# Edits to a minibinder for a DUF1311 protein

The target is a DUF1311 domain-containing protein from Cytophagales.

Target sequence: MPTLRAYLLLAGLLLTASLSFAQTQGQLNATAYARYQKADQVLNRTYQAILKQYRTDTLFIQNLNKAQRLWLQLRTADLRARYPEYESGHYGSFQPVCESDELTALTEARTRQLRIWLTGVPEGEMCTGSVKFVPEPKRK

Starting binder: SDQEEYEEAVAEAALRAFTRMTRVKAQIKRVAREAERGGDREEAKRQLQELFRQADETQRAIDILQRLLAEIIPKLLS

The two are predicted to dock like this:
Amino acid sequence: MPTLRAYLLLAGLLLTASLSFAQTQGQLNATAYARYQKADQVLNRTYQAILKQYRTDTLFIQNLNKAQRLWLQLRTADLRARYPEYESGHYGSFQPVCESDELTALTEARTRQLRIWLTGVPEGEMCTGSVKFVPEPKRK
Amino acid sequence: SDQEEYEEAVAEAALRAFTRMTRVKAQIKRVAREAERGGDREEAKRQLQELFRQADETQRAIDILQRLLAEIIPKLLS
Repeated sequence: MPTLRAYLLLAGLLLTASLSFAQTQGQLNATAYARYQKADQVLNRTYQAILKQYRTDTLFIQNLNKAQRLWLQLRTADLRARYPEYESGHYGSFQPVCESDELTALTEARTRQLRIWLTGVPEGEMCTGSVKFVPEPKRK
Repeated sequence: SDQEEYEEAVAEAALRAFTRMTRVKAQIKRVAREAERGGDREEAKRQLQELFRQADETQRAIDILQRLLAEIIPKLLS
């Protein structure tokens, strides 16, 4: 018979050779964090495009810069309000994915808020402020 | 013998835990890829939370079985 010895050695080899759940967790964490990094890059590109397009409106730029600095602090605070740093063991192994997803959601929401300065508002809008009007389609 | 029956039970449990973890990991990767391709992210999150619970449970079993095999295997080799 395949001896019990061989069976035990196979079982031991398979358990020691298998990827641990920690490696699978790490792959999922990295994937979720990469989604956050992409959302953060989109936000930064959006912000820089606004700075470039509105560079002559110094007062707007100063106010936008202040708002963005405060928002970066708020993003961290909102994350901790949703996921307080409770004692060790309180959260499960999925927690880093949850936090990356929350950061992604917060970041994408901010990008949507900022995009009004790039898309503009329709002519006739009474509450335009610093936002440009929608450009007319270019004629050929 | 009773010892051989015990050791066979440990080996069987270890192989079952290995198979279960392999399947759960594959399911995790499939669900994550489907969500990345534009699937329903909230449903995928619910599925991943349950799969992680199953993986956590299986990992605890693997940890126990690794300790038991660490006692058994050196005796086989001595």

All structures here were modeled, so every effect on binding is a prediction rather than a measurement.

## Aromatic and second-helix positions of the binder

The first variant, F18I+F52E, replaced a phenylalanine in each of the binder's two helices. Neither had identifiable contacts, because the starting design, the initial reference, could not be placed reliably on the target. The variant was predicted to bind more weakly. It also lacked a dependable pose, so contacts could not explain the loss or assign it to either edit.

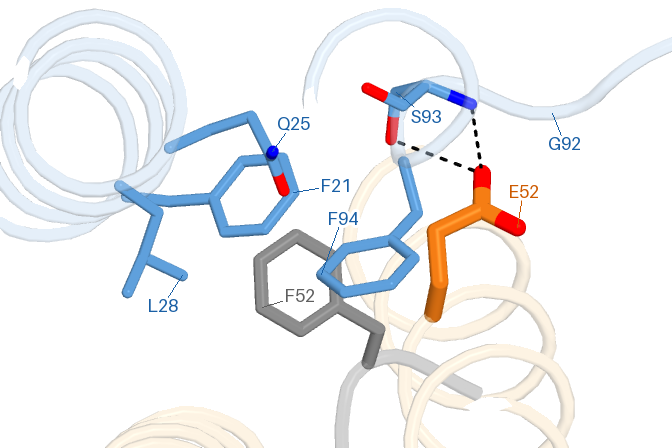
F52E is shown near target Phe21, Gln25, Leu28, Ser93 and Phe94, with the old side chain in gray, the new one in orange and target residues in blue. Only one of the repeated predictions is pictured each time, with dashes for its possible hydrogen bonds; some don't hold up in repeat predictions, and the text doesn't count them.

I62M changed binder Ile62, in the second helix, which likewise had no known partner. Predicted binding stayed about the same. The methionine lay against target Leu15, but this hydrophobic contact brought no evident advantage, and the starting design remained the reference.

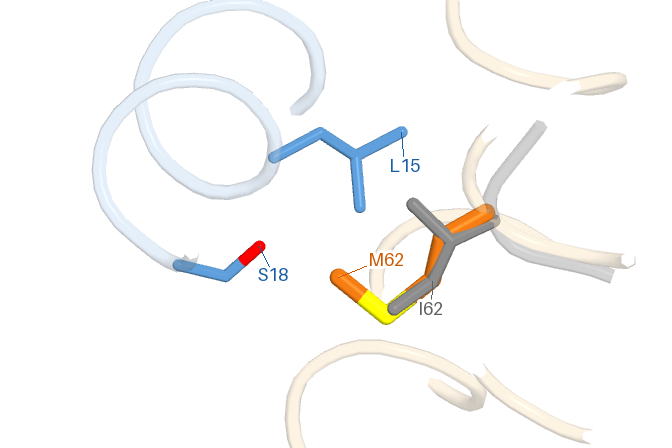
I62M is shown with target Leu15 and Ser18.

L76M altered the far end of the second helix, where binder Leu76 had no established contacts. This variant was predicted to bind more tightly and became the reference. Met76 rested on target Arg5, Leu8 and Leu9. Its flexible, unbranched side chain may have helped the binder settle against this largely nonpolar stretch.

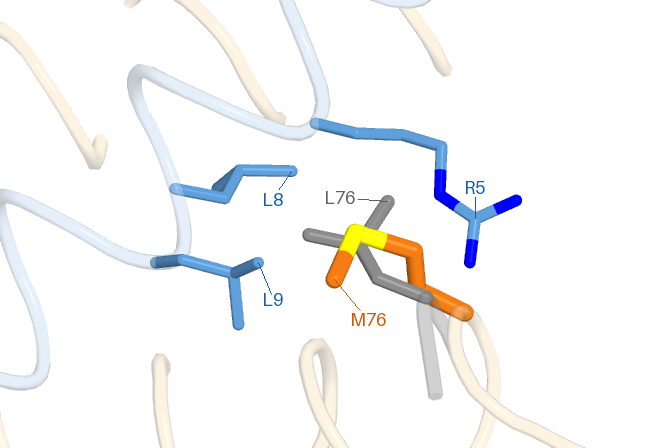
L76M is shown with target Arg5, Leu8 and Leu9.

Q49E put a negative charge on the second helix where binder Gln49 leaned on target Phe94. The edit made little difference to predicted binding and was not kept. Glu49 touched the same ring, probably because the two side chains share a shape and a short hydrocarbon stem.

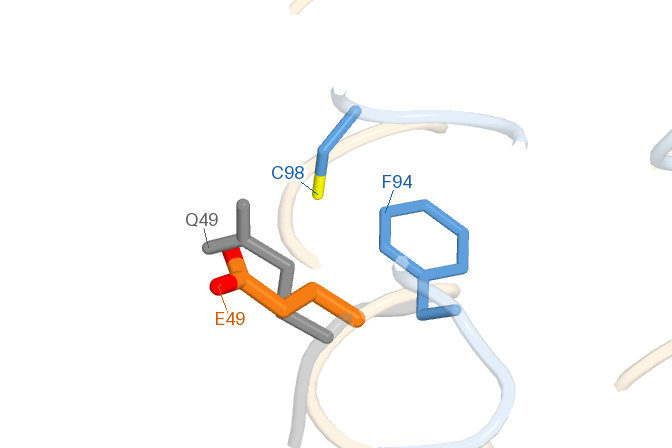
Q49E is shown with target Phe94 and Cys98.

## Around target Tyr7, Leu14 and Ser93

I72T placed a smaller, more polar residue in the second helix, where binder Ile72 packed against target Leu8. The variant was predicted to bind far more tightly, and it took over as the reference.

The binder had shifted on the target, with Thr72 now against target Tyr7. In the first helix, the backbone of binder Glu7 gained a hydrogen bond to that tyrosine, while binder Ala14 and Phe18 reached target Leu10 and Leu13, respectively. Earlier contacts of binder Glu4, Glu7 and Ala11 with target Leu4, Leu8 and Tyr7 disappeared. The benefit probably came from this whole rearrangement, which the smaller side chain may have permitted.

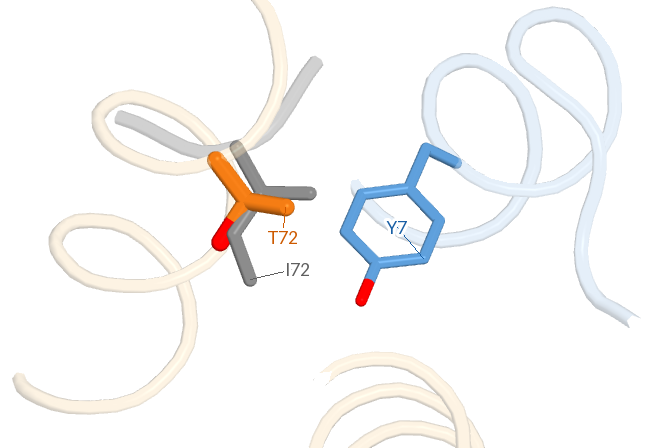
I72T is shown with target Tyr7, the old binder laid onto the new pose.

I62M was then tried in the shifted pose, where binder Ile62 touched target Leu14. Again, predicted binding was essentially unchanged. Met62 kept that contact and extended to target Ala17 and Ser18, but the extra reach apparently added little. Isoleucine stayed.

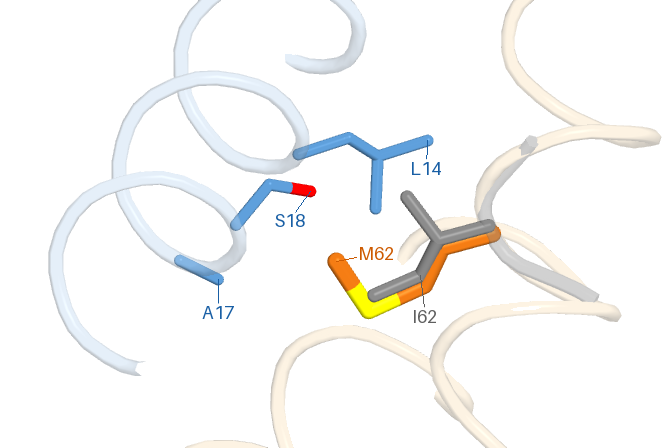
I62M is shown with target Leu14, Ala17 and Ser18.

L69I moved the branch point of a second-helix side chain that lay across target Tyr7, Leu10 and Ala11. The variant was predicted to bind about as tightly as the reference and was set aside. Ile69 retained only the tyrosine contact, suggesting that the others were dispensable.

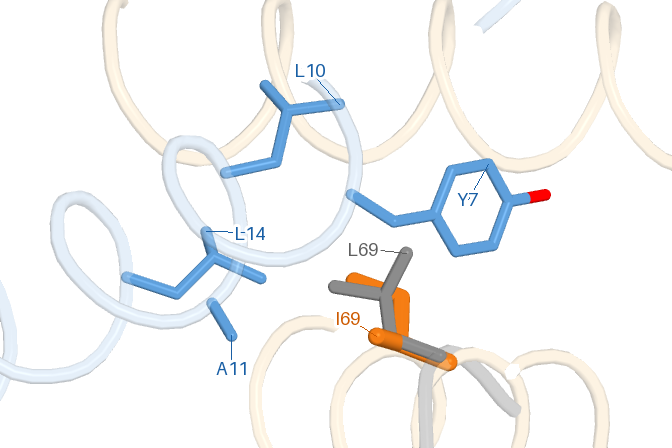
L69I is shown with target Tyr7, Leu10, Ala11 and Leu14.

E7D+D56E shortened one acidic side chain and lengthened another. Binder Glu7 packed on target Tyr7 besides bonding to it through the backbone, and binder Asp56, in the second helix, hydrogen-bonded to the side chain and backbone of target Ser93, a loop residue. Together the edits were predicted to weaken binding, and neither was retained.

The hydrogen bonds survived, but Asp7 no longer packed on the tyrosine. Elsewhere, binder Lys29 left target Thr24 and binder Ile73 met target Leu8. Lost packing may have mattered, though a less comfortable fit of the longer Glu56 was also possible.

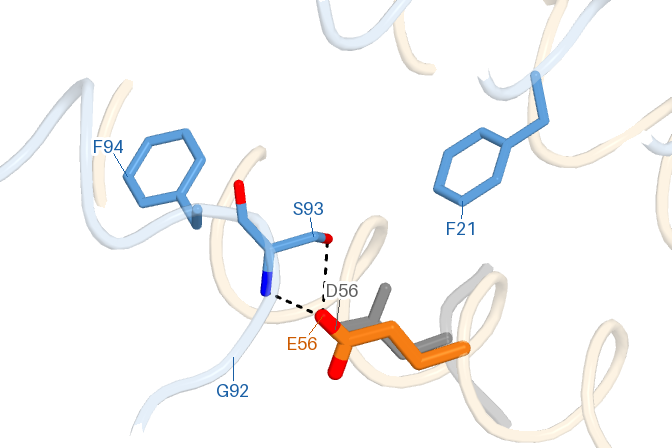
The D56E edit is shown with target Phe21, Gly92, Ser93 and Phe94.

## Along the binder's first helix

F18Y+K25V changed two first-helix residues. Binder Phe18 sat on target Leu13 and Ala17, while binder Lys25 hydrogen-bonded to target Ser20 and lay against both it and target Thr24. Tighter binding was predicted, and both edits entered the reference.

Tyr18 kept the phenylalanine's partners. Val25 gave up the lysine's contacts and packed on target Phe21, and binder Ile28 gained a contact with target Thr24. Replacing a long, charged side chain with a compact one may have let the helices fit more closely, but the tyrosine's contribution could not be separated out.

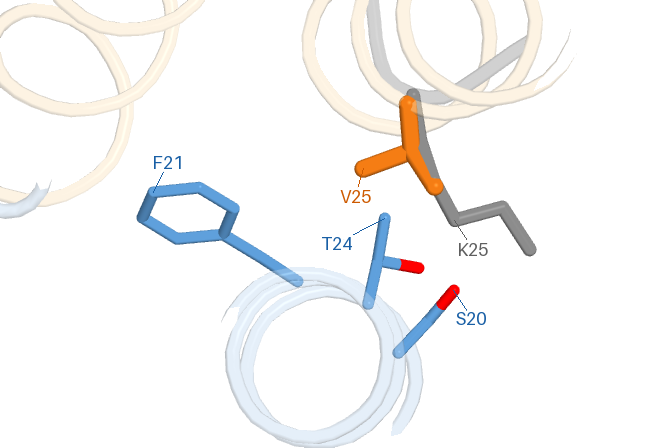
The K25V edit is shown with target Ser20, Phe21 and Thr24.

E4V+Q59N came next. Binder Glu4 touched target Met1, and binder Gln59, on the second helix, both packed against and hydrogen-bonded to target Ser18. Predicted binding hardly moved, so the reference stood. Val4 still met the methionine, and the shorter Asn59 kept the hydrogen bond without the packing. Preserving those interactions may have been enough, although new contacts of binder Ile28 and Asp56 could also have compensated.

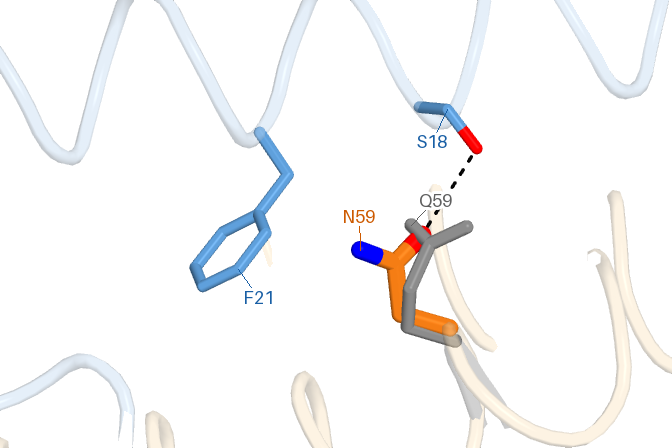
The Q59N edit is shown with target Ser18 and Phe21.

A14L enlarged binder Ala14, whose methyl group sat against target Leu10 and Leu14. The variant was predicted to bind far more weakly and was dropped.

The new leucine kept both partners and added target Tyr7. However, binder Glu7 stopped packing on that tyrosine, and binder Ile28 and Leu48 both lost target Leu28. New contacts from binder Val25 and Ile28 to target Ser20 and Phe21 did not make up for this. The bulkier side chain probably acted as a wedge between closely fitted helices, disturbing even distant parts of the interface.

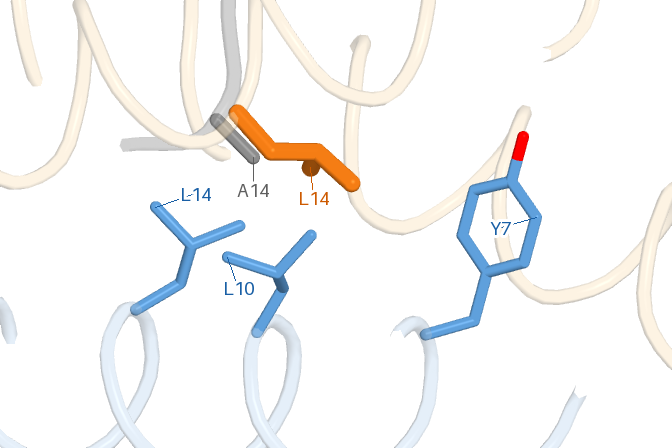
A14L is shown with target Tyr7, Leu10 and Leu14.

V25D+M76A removed two nonpolar side chains: binder Val25, on target Phe21, and binder Met76, on target Thr3, Leu4 and Tyr7. The pair left predicted binding about where it was and was not adopted. Asp25 hydrogen-bonded to target Ser20 and Thr24, binder Ile28 picked up target Phe21, and Ala76 made no lasting contact. Position 25 thus seemed to accept a short polar residue too, and Met76 seemed less important in the shifted pose, though opposing effects could have canceled.

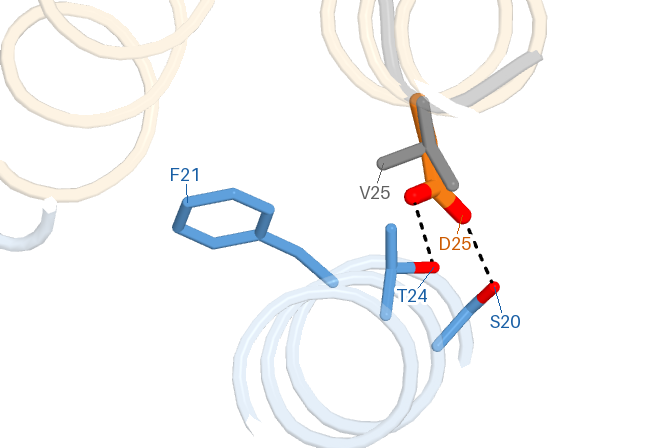
The V25D edit is shown with target Ser20, Phe21 and Thr24.

## The target's N-terminal stretch and Phe21 region

E7K reversed the charge of binder Glu7, which met target Tyr7 through packing and a backbone hydrogen bond. No appreciable change in binding was predicted, and glutamate stayed. Lys7 preserved both interactions. Considered alongside the earlier aspartate, which lost the packing, this suggested that side-chain length mattered more here than charge.

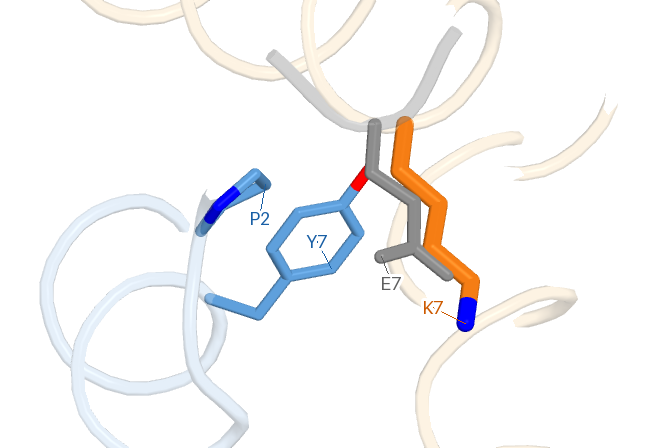
E7K is shown with target Pro2 and Tyr7.

L69Y introduced an aromatic ring where binder Leu69 covered target Tyr7, Leu10 and Ala11. This variant was predicted to bind much as the reference did and was not carried forward. Tyr69 kept those partners and added target Leu14. Other packing appeared nearby, but binder Glu7 lost its backbone hydrogen bond. Gains and losses may have balanced at a position that had already tolerated isoleucine.

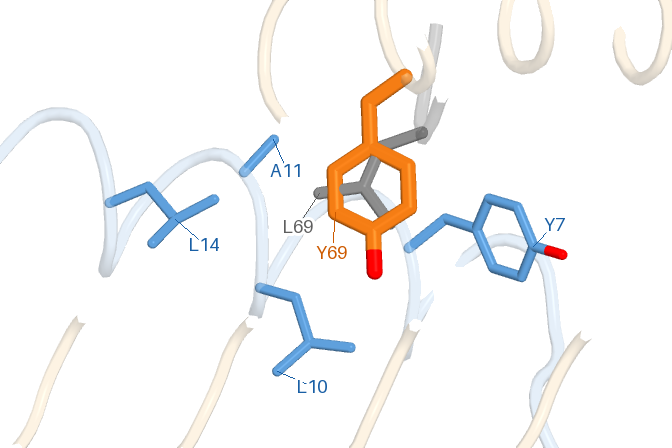
L69Y is shown with target Tyr7, Leu10, Ala11 and Leu14.

M76E placed a charge where binder Met76 lay on target Thr3, Leu4 and Tyr7. Predicted affinity remained similar, leaving the reference unchanged. Glu76 only grazed target Thr3 and Leu4, and binder Glu4 lost target Met1, while binder Asp56 and Ile73 gained packing. As with alanine, the result suggested that this pose depended little on position 76.

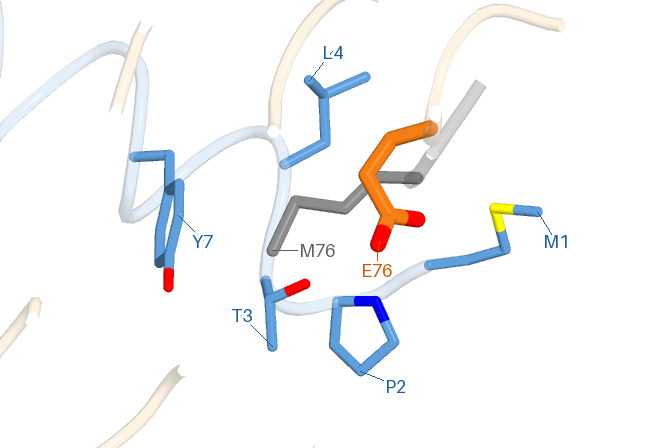
M76E is shown with target Met1, Pro2, Thr3, Leu4 and Tyr7.

F52M removed the ring of binder Phe52, which nestled among target Phe21, Gln25, Leu28, Ser93 and Phe94. The variant was predicted to bind about equally well, and phenylalanine was retained. Met52 reached all the same residues; binder Leu48 lost target Leu28, but new contacts formed elsewhere. A sizable nonpolar side chain apparently sufficed, whether aromatic or not.

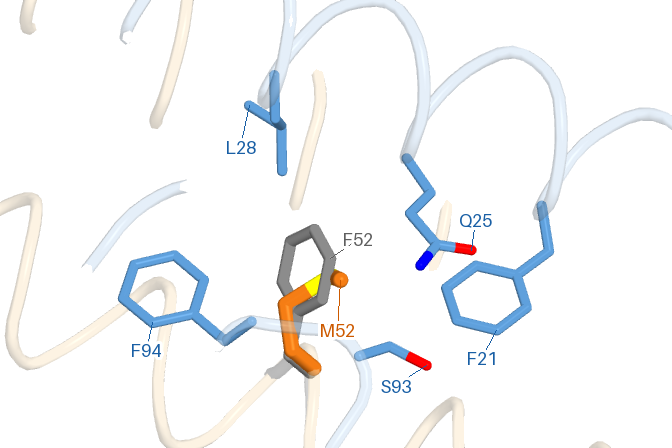
F52M is shown with target Phe21, Gln25, Leu28, Ser93 and Phe94.

A11F+L69I paired a first-helix enlargement with an edit already tried alone. Binder Ala11 only brushed target Pro2, Tyr7 and Leu10, while binder Leu69 packed on target Tyr7, Leu10 and Ala11. The prediction showed no real change in binding, and the pair was set aside. Phe11 packed on target Pro2, Ala6, Tyr7 and Leu10, and Ile69 again kept only the tyrosine. Unlike position 14, position 11 seemed to have spare room, although filling it brought no benefit.

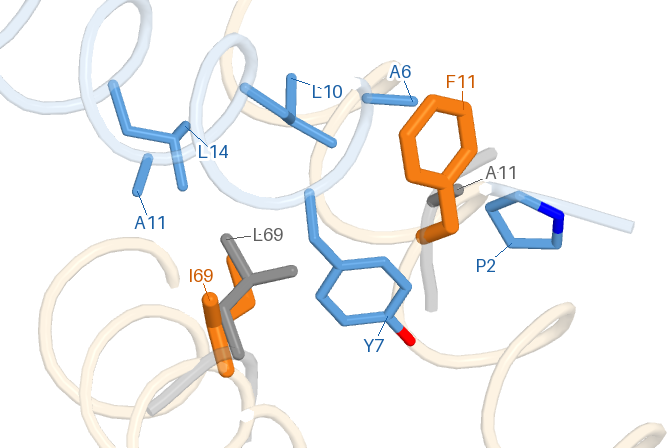
A11F+L69I is shown with target Pro2, Ala6, Tyr7, Leu10, Ala11 and Leu14.

A55I+I62L changed the middle of the second helix, where binder Ala55 touched target Phe21 and binder Ile62 touched target Leu14. Far weaker binding was predicted, and the reference stood. The variant could no longer be placed reliably, so no new contacts could be read. Since position 62 had tolerated methionine, crowding by the larger, branched Ile55 was a plausible cause, but neither edit was tested alone.

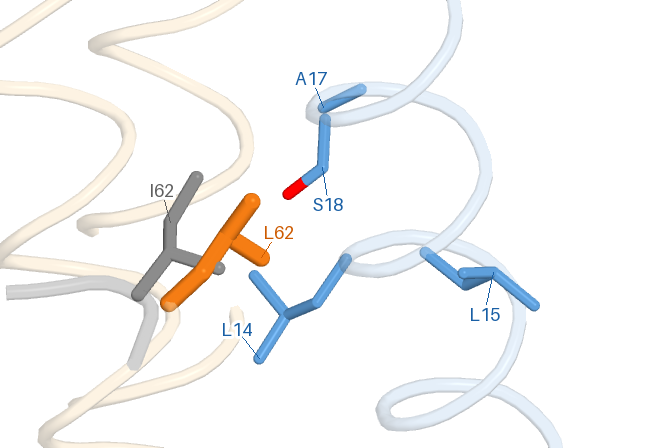
The I62L edit is shown with target Leu14, Leu15, Ala17 and Ser18, the variant laid onto the earlier design's pose.

## What this target wants from a binder

The best design carried F18Y+K25V+I72T+L76M. It had a confidently modeled interface and was predicted to bind far more tightly than the start.

Final binder: SDQEEYEEAVAEAALRAYTRMTRVVAQIKRVAREAERGGDREEAKRQLQELFRQADETQRAIDILQRLLAETIPKMLS

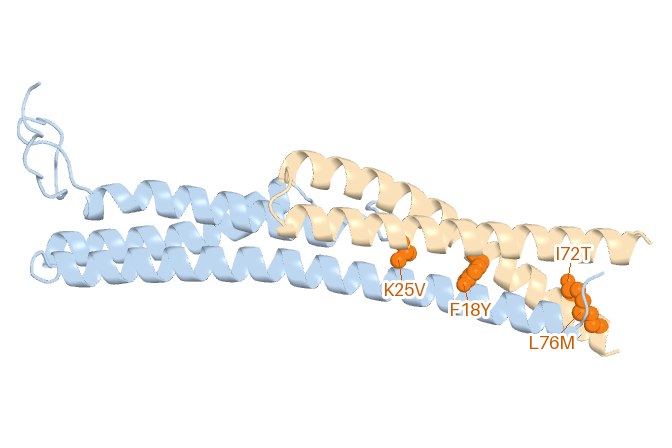
The whole final complex is shown with the target in pale blue, the binder in pale orange and the side chains that differ from the start as orange spheres.

The predictions favored two helices laid along the target's mostly hydrophobic stretch from Leu4 to Leu28. Around target Tyr7, they favored the small Thr72 over isoleucine, with binder Leu69 and Ile73 alongside and a long side chain of either charge at position 7. Near target Leu10 to Ala17, the preferred arrangement was a small Ala14, an aromatic residue at 18, and isoleucine or methionine at 62.

Farther along, they favored a short side chain at binder position 25, adopted together with Tyr18, and a large nonpolar one at 52, between target Phe21, Leu28 and Phe94. Polar contacts completed the modeled interface: binder Asp56 hydrogen-bonded to target Ser93, binder Gln59 to target Ser18 and binder Gln66 to the backbone of target Ala11, while binder Lys45 formed a salt bridge with target Asp101. The last two were never varied.

The clearest thing to avoid was bulk at binder position 14. Evidence against enlarging Ala55, shortening Glu7, lengthening Asp56 or replacing the large nonpolar residues at 18 and 52 with isoleucine and glutamate came only from paired edits. Positions 11, 49 and 69 were forgiving, as was 76 once the pose had shifted. Overall, the predictions favored side chains that let the helices sit closely along the whole site over those that merely touched more of the target.